A phenylalanine on one helix of the target, a DUF2564 domain-containing protein, presented its ring to the loops of a nanobody. Beside it lay other nonpolar side chains, and farther along the helix ran a series of acidic ones.

Target sequence: MSYEDGYKNLEQIELAIKAAQHMVGQATHSMDSEQLQAATAALEQAETQFKQALAYQGNIDEAFFAHSSALLDQATHQLEEAQDDYR

Starting nanobody sequence: QVQLQESGGGLVQAGGSLKLSCTASGLISDLFGMGWFRQIARKKREFVASIFTIGGITNYLDSVKGRFIISRDDAKNTLYLQMNSLKPEDTAVYYCAAGNSVIPLTRASRVDYWGQGTQVTVSS

Predicted starting complex, target first:
């Protein structure tokens, strides 16, 4: 993996996380069961891609890790809180 | 696949200090977060502090900020919680926790592995 390919992977991870955040926002607004499932799957995929990118780089960019982790955390929290209301 | 063993609990007077330890063993290479939770009486386990295994970024329960310090010794696979200025309301069973999620380990629902717990009792 070249340096530029590593950089593009990190950008793709941030985009995947932001897409998952958007899906969570839509799903929590609609409370549609299929949208909630899709938002959950999107978060899991974003986390998996994030873990794969971390393993691929060798050296961990701590600022990238902290930022991306915080975005995932916010989206995950939003989805969990919405689903707790339906319990 | 991961075993967590706590130590260092006990009885201490208010204003005192204790240092908790937690040694991790087993398949620990996939852990991204470690932390401490506590259970006061029959309440839910409450988040206390967490640390990422990458970069050492920490999170604290607001009521313990400035009094408790979480740290890791990577060579020994050991997590610590230095507890200073202890108050009677800190009395609880303290649990070592670990997880393989890349989000902060601040919720019990995200914990993949728990220790057995160690009692901390703070007398007034």
């Amino acid at each position: 993996m070249s340096y530029e390919d590593g950089y593009k992977n990190l950008e793709q991870i941030e985009l995947a996380i932001k897409a998952a955040q958007h899906m969570v926002g839509q799903a929590t607004h609609s409370m549609d069961s299929e949208q909630l499932q899709a938002a959950t799957a999107a978060l899991e995929q974003a986390e998996t891609q994030f873990k794969q990118a971390l393993a691929y780089q060798g050296n961990i960019d701590e600022a990238f890790f902290a930022h991306s982790s915080a975005l995932l955390d916010q989206a995950t929290h939003q989805l969990e809180e919405a689903q707790d209301d339906y319990r | 696949q991961v075993q967590l063993q706590e130590s260092g609990g006990g009885l201490v007077q208010a204003g005192g200090s204790l240092k908790l330890s937690c040694t991790a063993s087993g398949l620990i290479s996939d852990l991204f977060g470690m932390g401490w939770f506590r259970q006061i009486a029959r309440k839910k386990r409450e988040f206390v502090a967490s640390i990422f295994t990458i970069g050492g970024i920490t999170n604290y329960l607001d009521s313990v900020k400035g009094r408790f310090i979480i740290s890791r010794d990577d060579a020994k696979n050991t997590l610590y919680l230095q507890m200073n200025s202890l108050k009677p309301e800190d009395t609880a069973v303290y649990y070592c926790a670990a997880g393989n999620s890349v989000i902060p380990l601040t919720r019990a629902s995200r914990v993949d592995y728990w220790g057995q717990g160690t009692q901390v009792t703070v007398s007034s």

All structures and binding effects described here were computed rather than measured, and they may be mistaken. Residues are numbered sequentially along each chain, without an antibody numbering scheme.

In the starting model, that phenylalanine, Phe65, was contacted by the binder's Phe52 and Ile54 in CDR2 and Val102 in CDR3. Phe32 in CDR1 rested against target Lys51 and Leu54, while Ile103, Pro104, Arg107 and Arg110 in CDR3 followed the target helix from Leu72 to Glu80. Each new design was made from the best one so far, called the baseline, and compared with it. Mutations were carried forward only when they improved the prediction.

The I57M variant was evaluated, and the mutation was predicted to be inconsequential. Ile57 in CDR2 had touched target Ala66, and the longer methionine reached Glu62 and Phe65 as well. However, binder Ile54 and Val102 both lost contact with Phe65, so the new packing may simply have replaced the old.

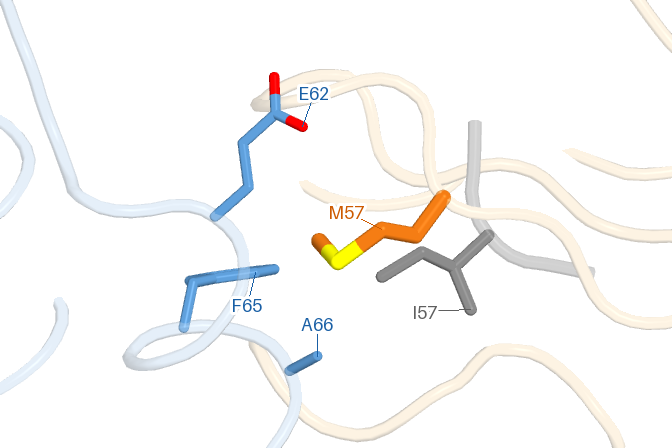
The I57M site is shown with target Glu62, Phe65 and Ala66, with the old side chain in gray, the new one in orange and target residues in blue. These views use one predicted model apiece and draw its polar contacts as dashes; the discussion ignores those that don't recur across predictions.

P104E, compared with the baseline, was predicted to reduce affinity sharply. Pro104 in CDR3 had lain against target Asp73. The variant could not be placed reliably on the target, so its contacts were unknown. Repulsion between the new carboxylate and Asp73 was a plausible cause, as was the loss of proline's restraint on the loop.

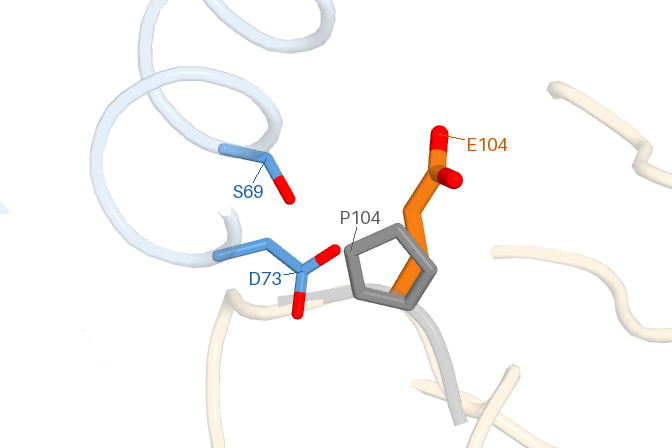
The P104E site is shown with target Ser69 and Asp73.

The modelled complex with the F52N variant was less tightly bound than the baseline. Asparagine still touched target Phe65, but binder Ile54 left target Ile60 and Val102 lost its backbone hydrogen bond to target Ser69, which Pro104 now contacted. A small polar amide was probably a poor substitute for a nonpolar ring beside Phe65.

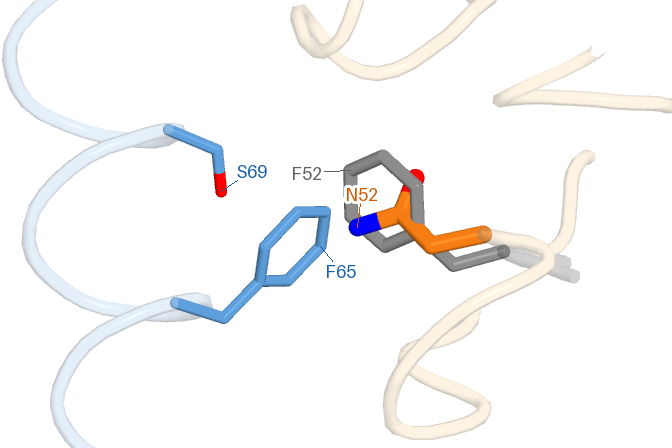
The F52N site is shown with target Phe65 and Ser69.

Evaluation of N100S predicted a neutral effect. Asn100 in CDR3 had formed a hydrogen bond to target Lys51 through its backbone, and serine did the same. A main-chain bond can survive a change of side chain, provided the loop keeps its shape.

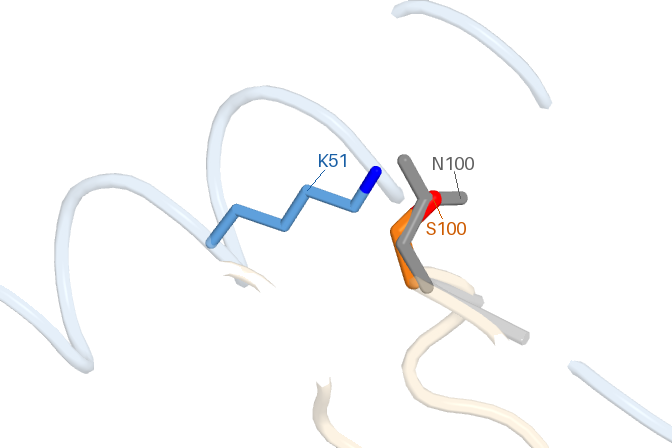
The N100S site is shown with target Lys51.

N100Y was expected to preserve the affinity of the baseline. The much larger tyrosine kept the backbone hydrogen bond to target Lys51 and added no contact. The position apparently had room for a ring but offered it nothing useful to rest on.

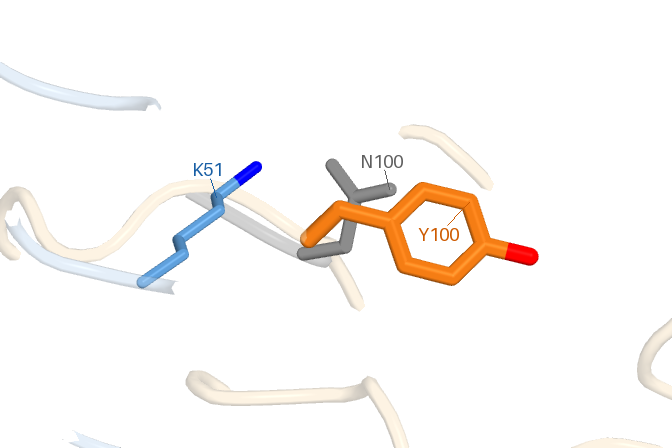
The N100Y site is shown with target Lys51.

The F32Y/T106R variant was predicted to bind more tightly than the baseline, and it became the new baseline. Thr106 in CDR3 had made no lasting contact, whereas arginine formed a salt bridge with target Asp73. Tyr32 kept the contact with target Leu54 but gave up Lys51. Elsewhere, binder Phe52 reached target Ser69 and Ile54 reached Glu62, while CDR3 lost hydrogen bonds to Glu47 and its backbone bond to Lys51. The new charge pair was an attractive explanation, although this design alone could not separate the two mutations.

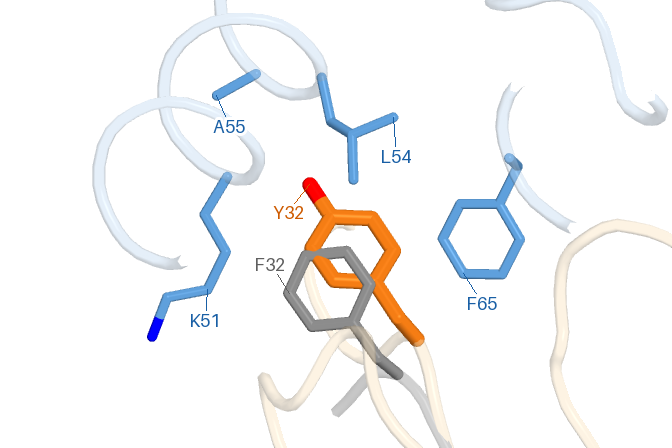
The F32Y site is shown with target Lys51, Leu54, Ala55 and Phe65.

When R106I was assessed, the computed effect was detrimental. Isoleucine only grazed target Asp73, where arginine had formed a salt bridge. Packing also shifted in CDR1 and CDR2, with binder Ile54 leaving target Phe65. Because Tyr32 was retained, the comparison showed that Arg106 itself contributed to the prediction, presumably through its charge and reach.

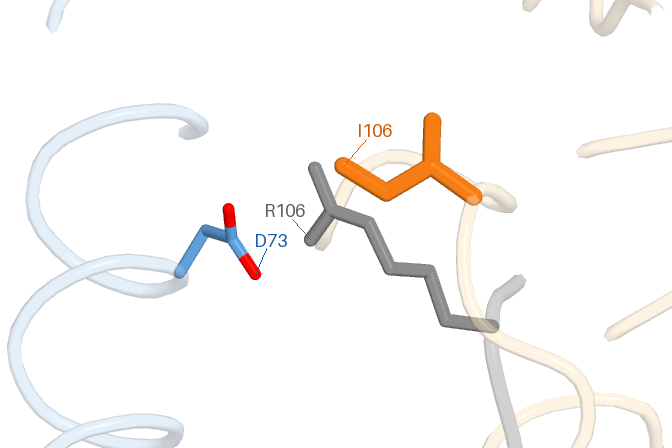
The R106I site is shown with target Asp73.

Relative to the baseline, F52Y/I103T was predicted to lower affinity. Tyr52 kept its contacts with target Phe65 and Ser69 and added a hydrogen bond to the serine. Thr103 still touched target Leu72 and Asp73 but, unlike isoleucine, did not reach Thr76. Binder Arg106 also lost its salt bridge to Asp73. Both mutations made a nonpolar contact residue more polar, and either could have been responsible.

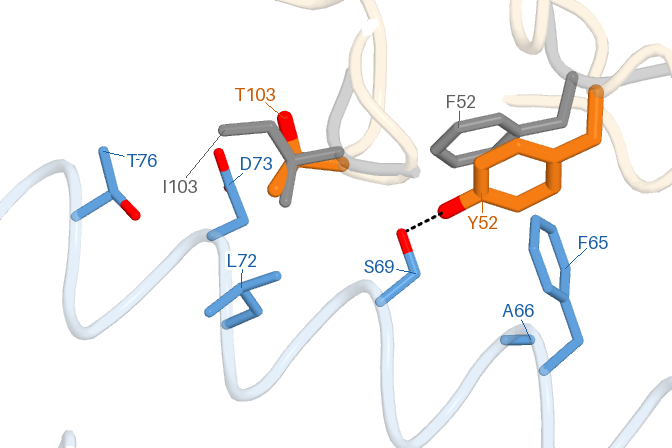
The F52Y/I103T sites are shown with target Phe65, Ser69, Leu72, Asp73 and Thr76.

The complex with the S101K variant was modelled as more tightly bound than the baseline, so Lys101 was carried forward with Tyr32 and Arg106. Serine in this CDR3 position had scarcely reached target Glu47, whereas lysine lay against it. The backbone hydrogen bonds from binder Asn100 to Lys51 and from Val102 to Glu47 returned, as did the contact of Tyr32 with Lys51. Some other contacts lapsed, including a salt bridge that binder Arg110 had made with Glu47. Added packing and complementary charge may both have helped, although the lysine formed no salt bridge in the model.

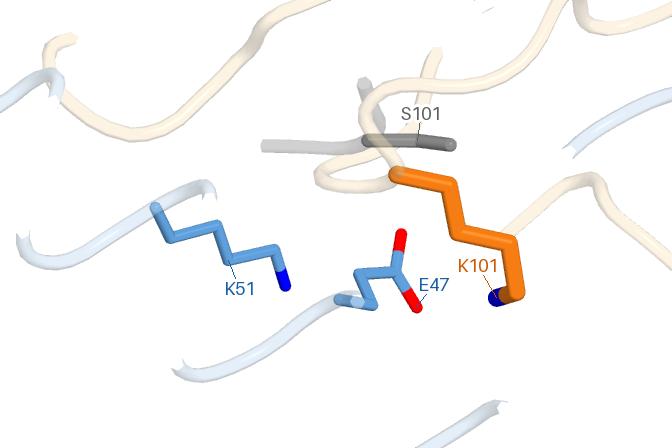
The S101K site is shown with target Glu47 and Lys51.

The I57V/G99S variant was evaluated and predicted to be strongly detrimental. The shorter Val57 lost contact with target Ala66, and Ser99, like the glycine before it, made no lasting contact. Binder Tyr32, Phe52 and Ile54 separated from Lys51, Phe65 and Ile60, respectively, although Ile54 gained Phe50. Either the reduced reach at position 57 or a changed CDR3 backbone could have unsettled the fit.

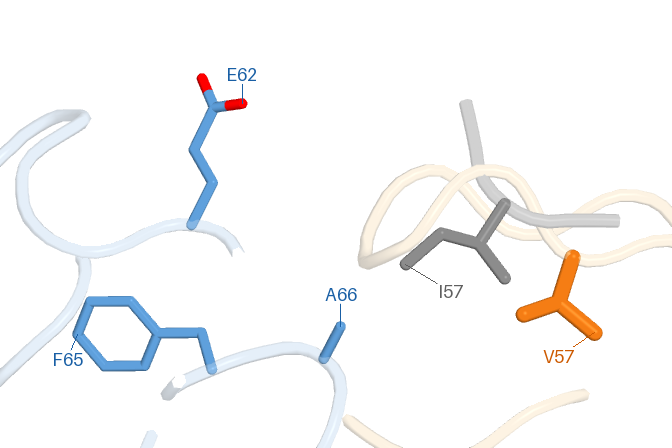
The I57V site is shown with target Glu62, Phe65 and Ala66.

F52Y on its own was expected to reduce affinity far below that of the baseline. The ring still met target Phe65, and the hydroxyl added a hydrogen bond to Ser69, so the contacts did not explain the loss. One possibility was that removing water from the hydroxyl cost more than the new bond returned.

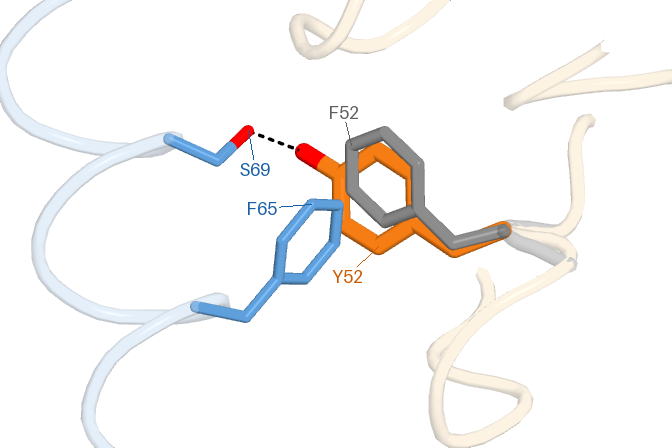
The F52Y site is shown with target Phe65 and Ser69.

The I54A variant formed a much weaker predicted complex than the baseline. Isoleucine had spanned target Ile60 and Phe65, but alanine only brushed Phe65, and binder Val102 lost that ring as well. A methyl group was probably too small to cover this nonpolar patch.

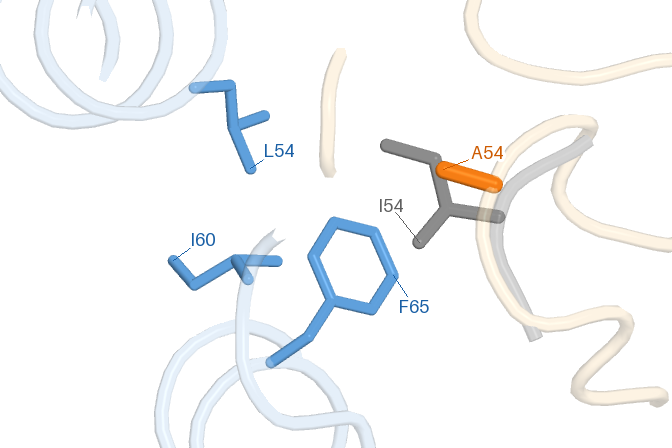
The I54A site is shown with target Leu54, Ile60 and Phe65.

Assessment of Y32F/F52K predicted a severely detrimental effect. In the baseline, Tyr32 had contacted target Lys51 and Leu54, and Phe52 had contacted Phe65. No dependable binding arrangement emerged for the variant. A charged lysine beside Phe65 was a reasonable suspect, since the starting design had accommodated Phe32, but neither mutation was tested alone.

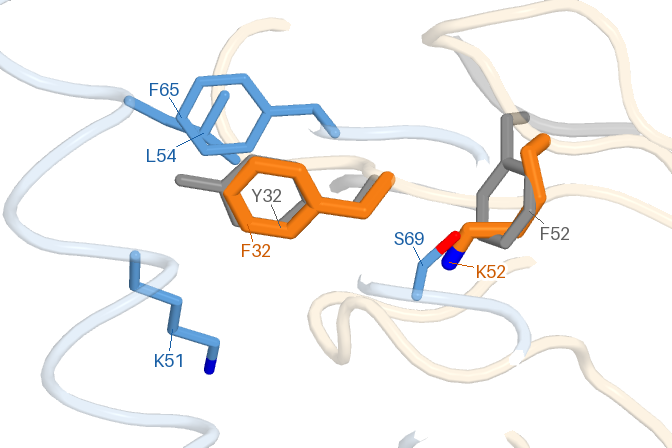
The Y32F/F52K sites are shown with target Lys51, Leu54, Phe65 and Ser69.

N100D, compared with the baseline, was predicted to weaken binding greatly. Aspartate replaced the backbone hydrogen bond to target Lys51 with a salt bridge, while binder Arg107 lost a salt bridge to target Glu81. Since serine and tyrosine had been tolerated in the starting design, charge was a likelier cause than size. One favorable ion pair may not have offset bringing a carboxylate toward a largely acidic surface.

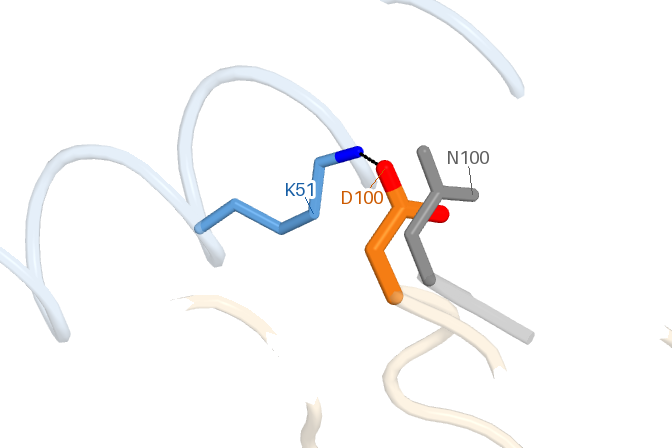
The N100D site is shown with target Lys51.

The computed complex with I103S/S109R was far less tightly bound than the baseline. Ser103 kept target Asp73 but lost Leu72 and Thr76. Arg109 formed salt bridges with target Glu80 and Asp84, where serine had hardly touched Glu80, and Arg107 gained one with Asp73. Meanwhile, binder Ile54 and Val102 both came away from Phe65. The added ion pairs apparently did not make up for the lost packing, although the effects of the two mutations could not be separated.

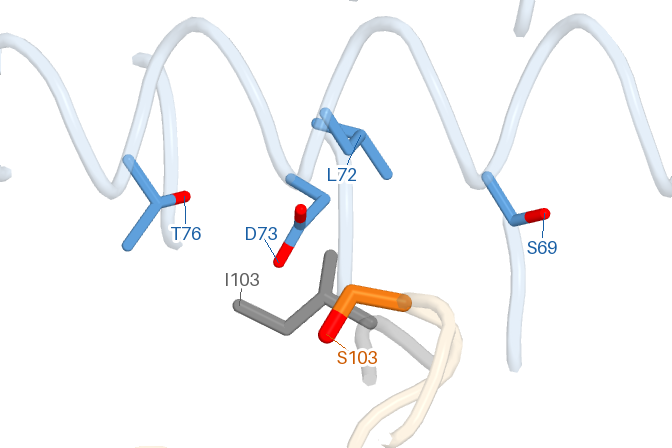
The I103S site is shown with target Ser69, Leu72, Asp73 and Thr76.

The F52W variant was evaluated, and the predicted effect was highly detrimental. Tryptophan kept target Phe65 and added Ser69. However, binder Ile54 lost Ile60, Val102 lost Phe65, and Arg107 lost its salt bridge to Glu81. The bulky indole may have made its own contacts by displacing its neighbors.

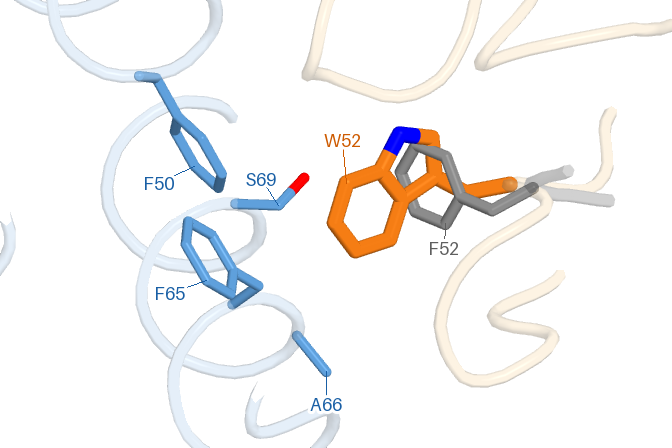
The F52W site is shown with target Phe50, Phe65, Ala66 and Ser69.

Against the baseline, R107L was predicted to cause a large drop in affinity. By this stage Arg107 in CDR3 formed salt bridges with target Glu80, Glu81 and Asp84, whereas leucine made only a glancing contact with Glu80. A long, positively charged side chain seemed well suited to this acidic cluster, which offered little to a hydrocarbon.

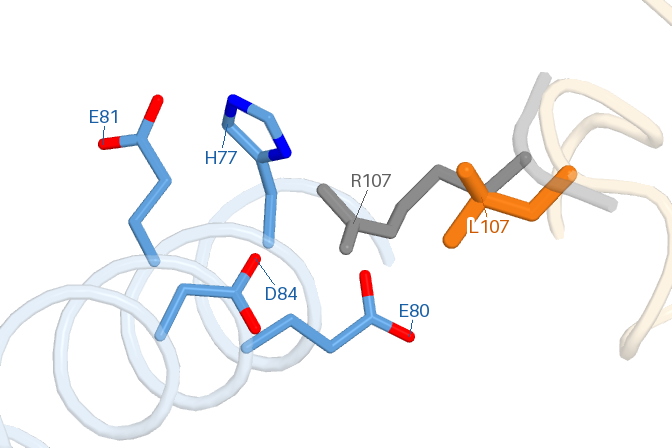
The R107L site is shown with target His77, Glu80, Glu81 and Asp84.

The F52I/N100T variant was modelled as binding about as tightly as the baseline, which was therefore retained. Ile52 maintained the contact with target Phe65, and Thr100 maintained the backbone hydrogen bond to Lys51. Unless the two mutations offset each other, this suggested that position 52 needed a nonpolar side chain of suitable size more than an aromatic ring.

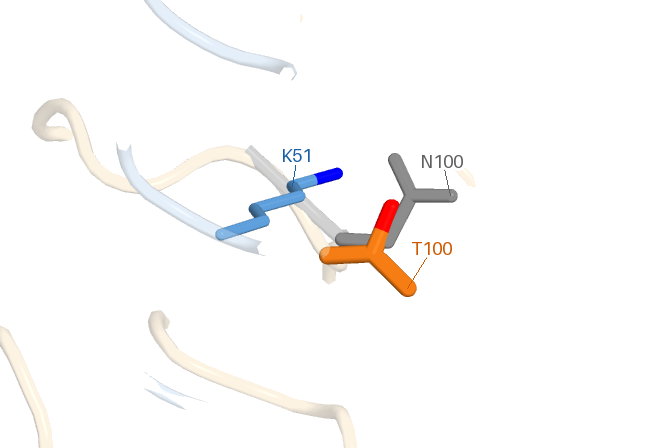
The N100T site is shown with target Lys51.

The best design overall was F32Y/S101K/T106R. It was predicted to bind far better than the starting nanobody, and its interface was modelled with moderate confidence.

Final nanobody sequence: QVQLQESGGGLVQAGGSLKLSCTASGLISDLYGMGWFRQIARKKREFVASIFTIGGITNYLDSVKGRFIISRDDAKNTLYLQMNSLKPEDTAVYYCAAGNKVIPLRRASRVDYWGQGTQVTVSS

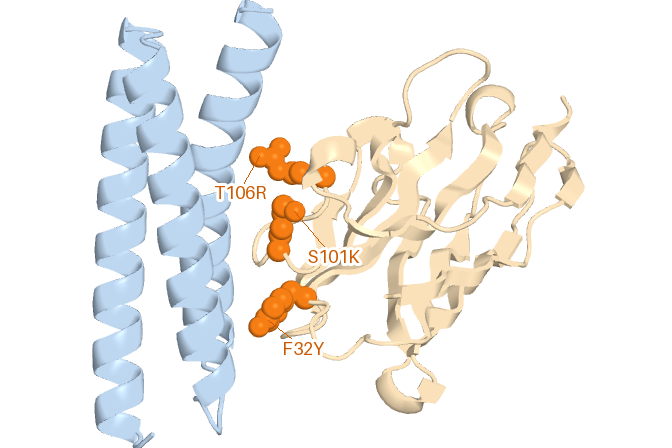
The whole final complex is shown with the target in pale blue, the binder in pale orange and the side chains that differ from the start as orange spheres.

For this target, the predictions favored a binder that combined close nonpolar packing around Phe65 with positive charge facing the acidic residues. The nonpolar part comprised binder Phe52, Ile54 and Val102, flanked by Tyr32, Ile57, Ile103 and Pro104. Position 54 needed more bulk than alanine, and position 52 suited phenylalanine or perhaps isoleucine. The charged part placed binder Lys101 against target Glu47, Arg106 against Asp73, and Arg107 among Glu80, Glu81 and Asp84, with the untested Arg110 bridging Asp73 and Glu80. Position 100 bonded through its backbone and accepted several uncharged side chains.

The predictions disfavored acidic residues at binder positions 100 and 104, polar or oversized residues at 52, and nonpolar replacements for Arg106 and Arg107. Designs that shortened Ile57 or Ile103 also fared poorly, although each carried a second mutation. An added hydrogen bond or salt bridge was no guarantee of better predicted binding, and the favored designs gained positive charge while keeping target Phe65 covered.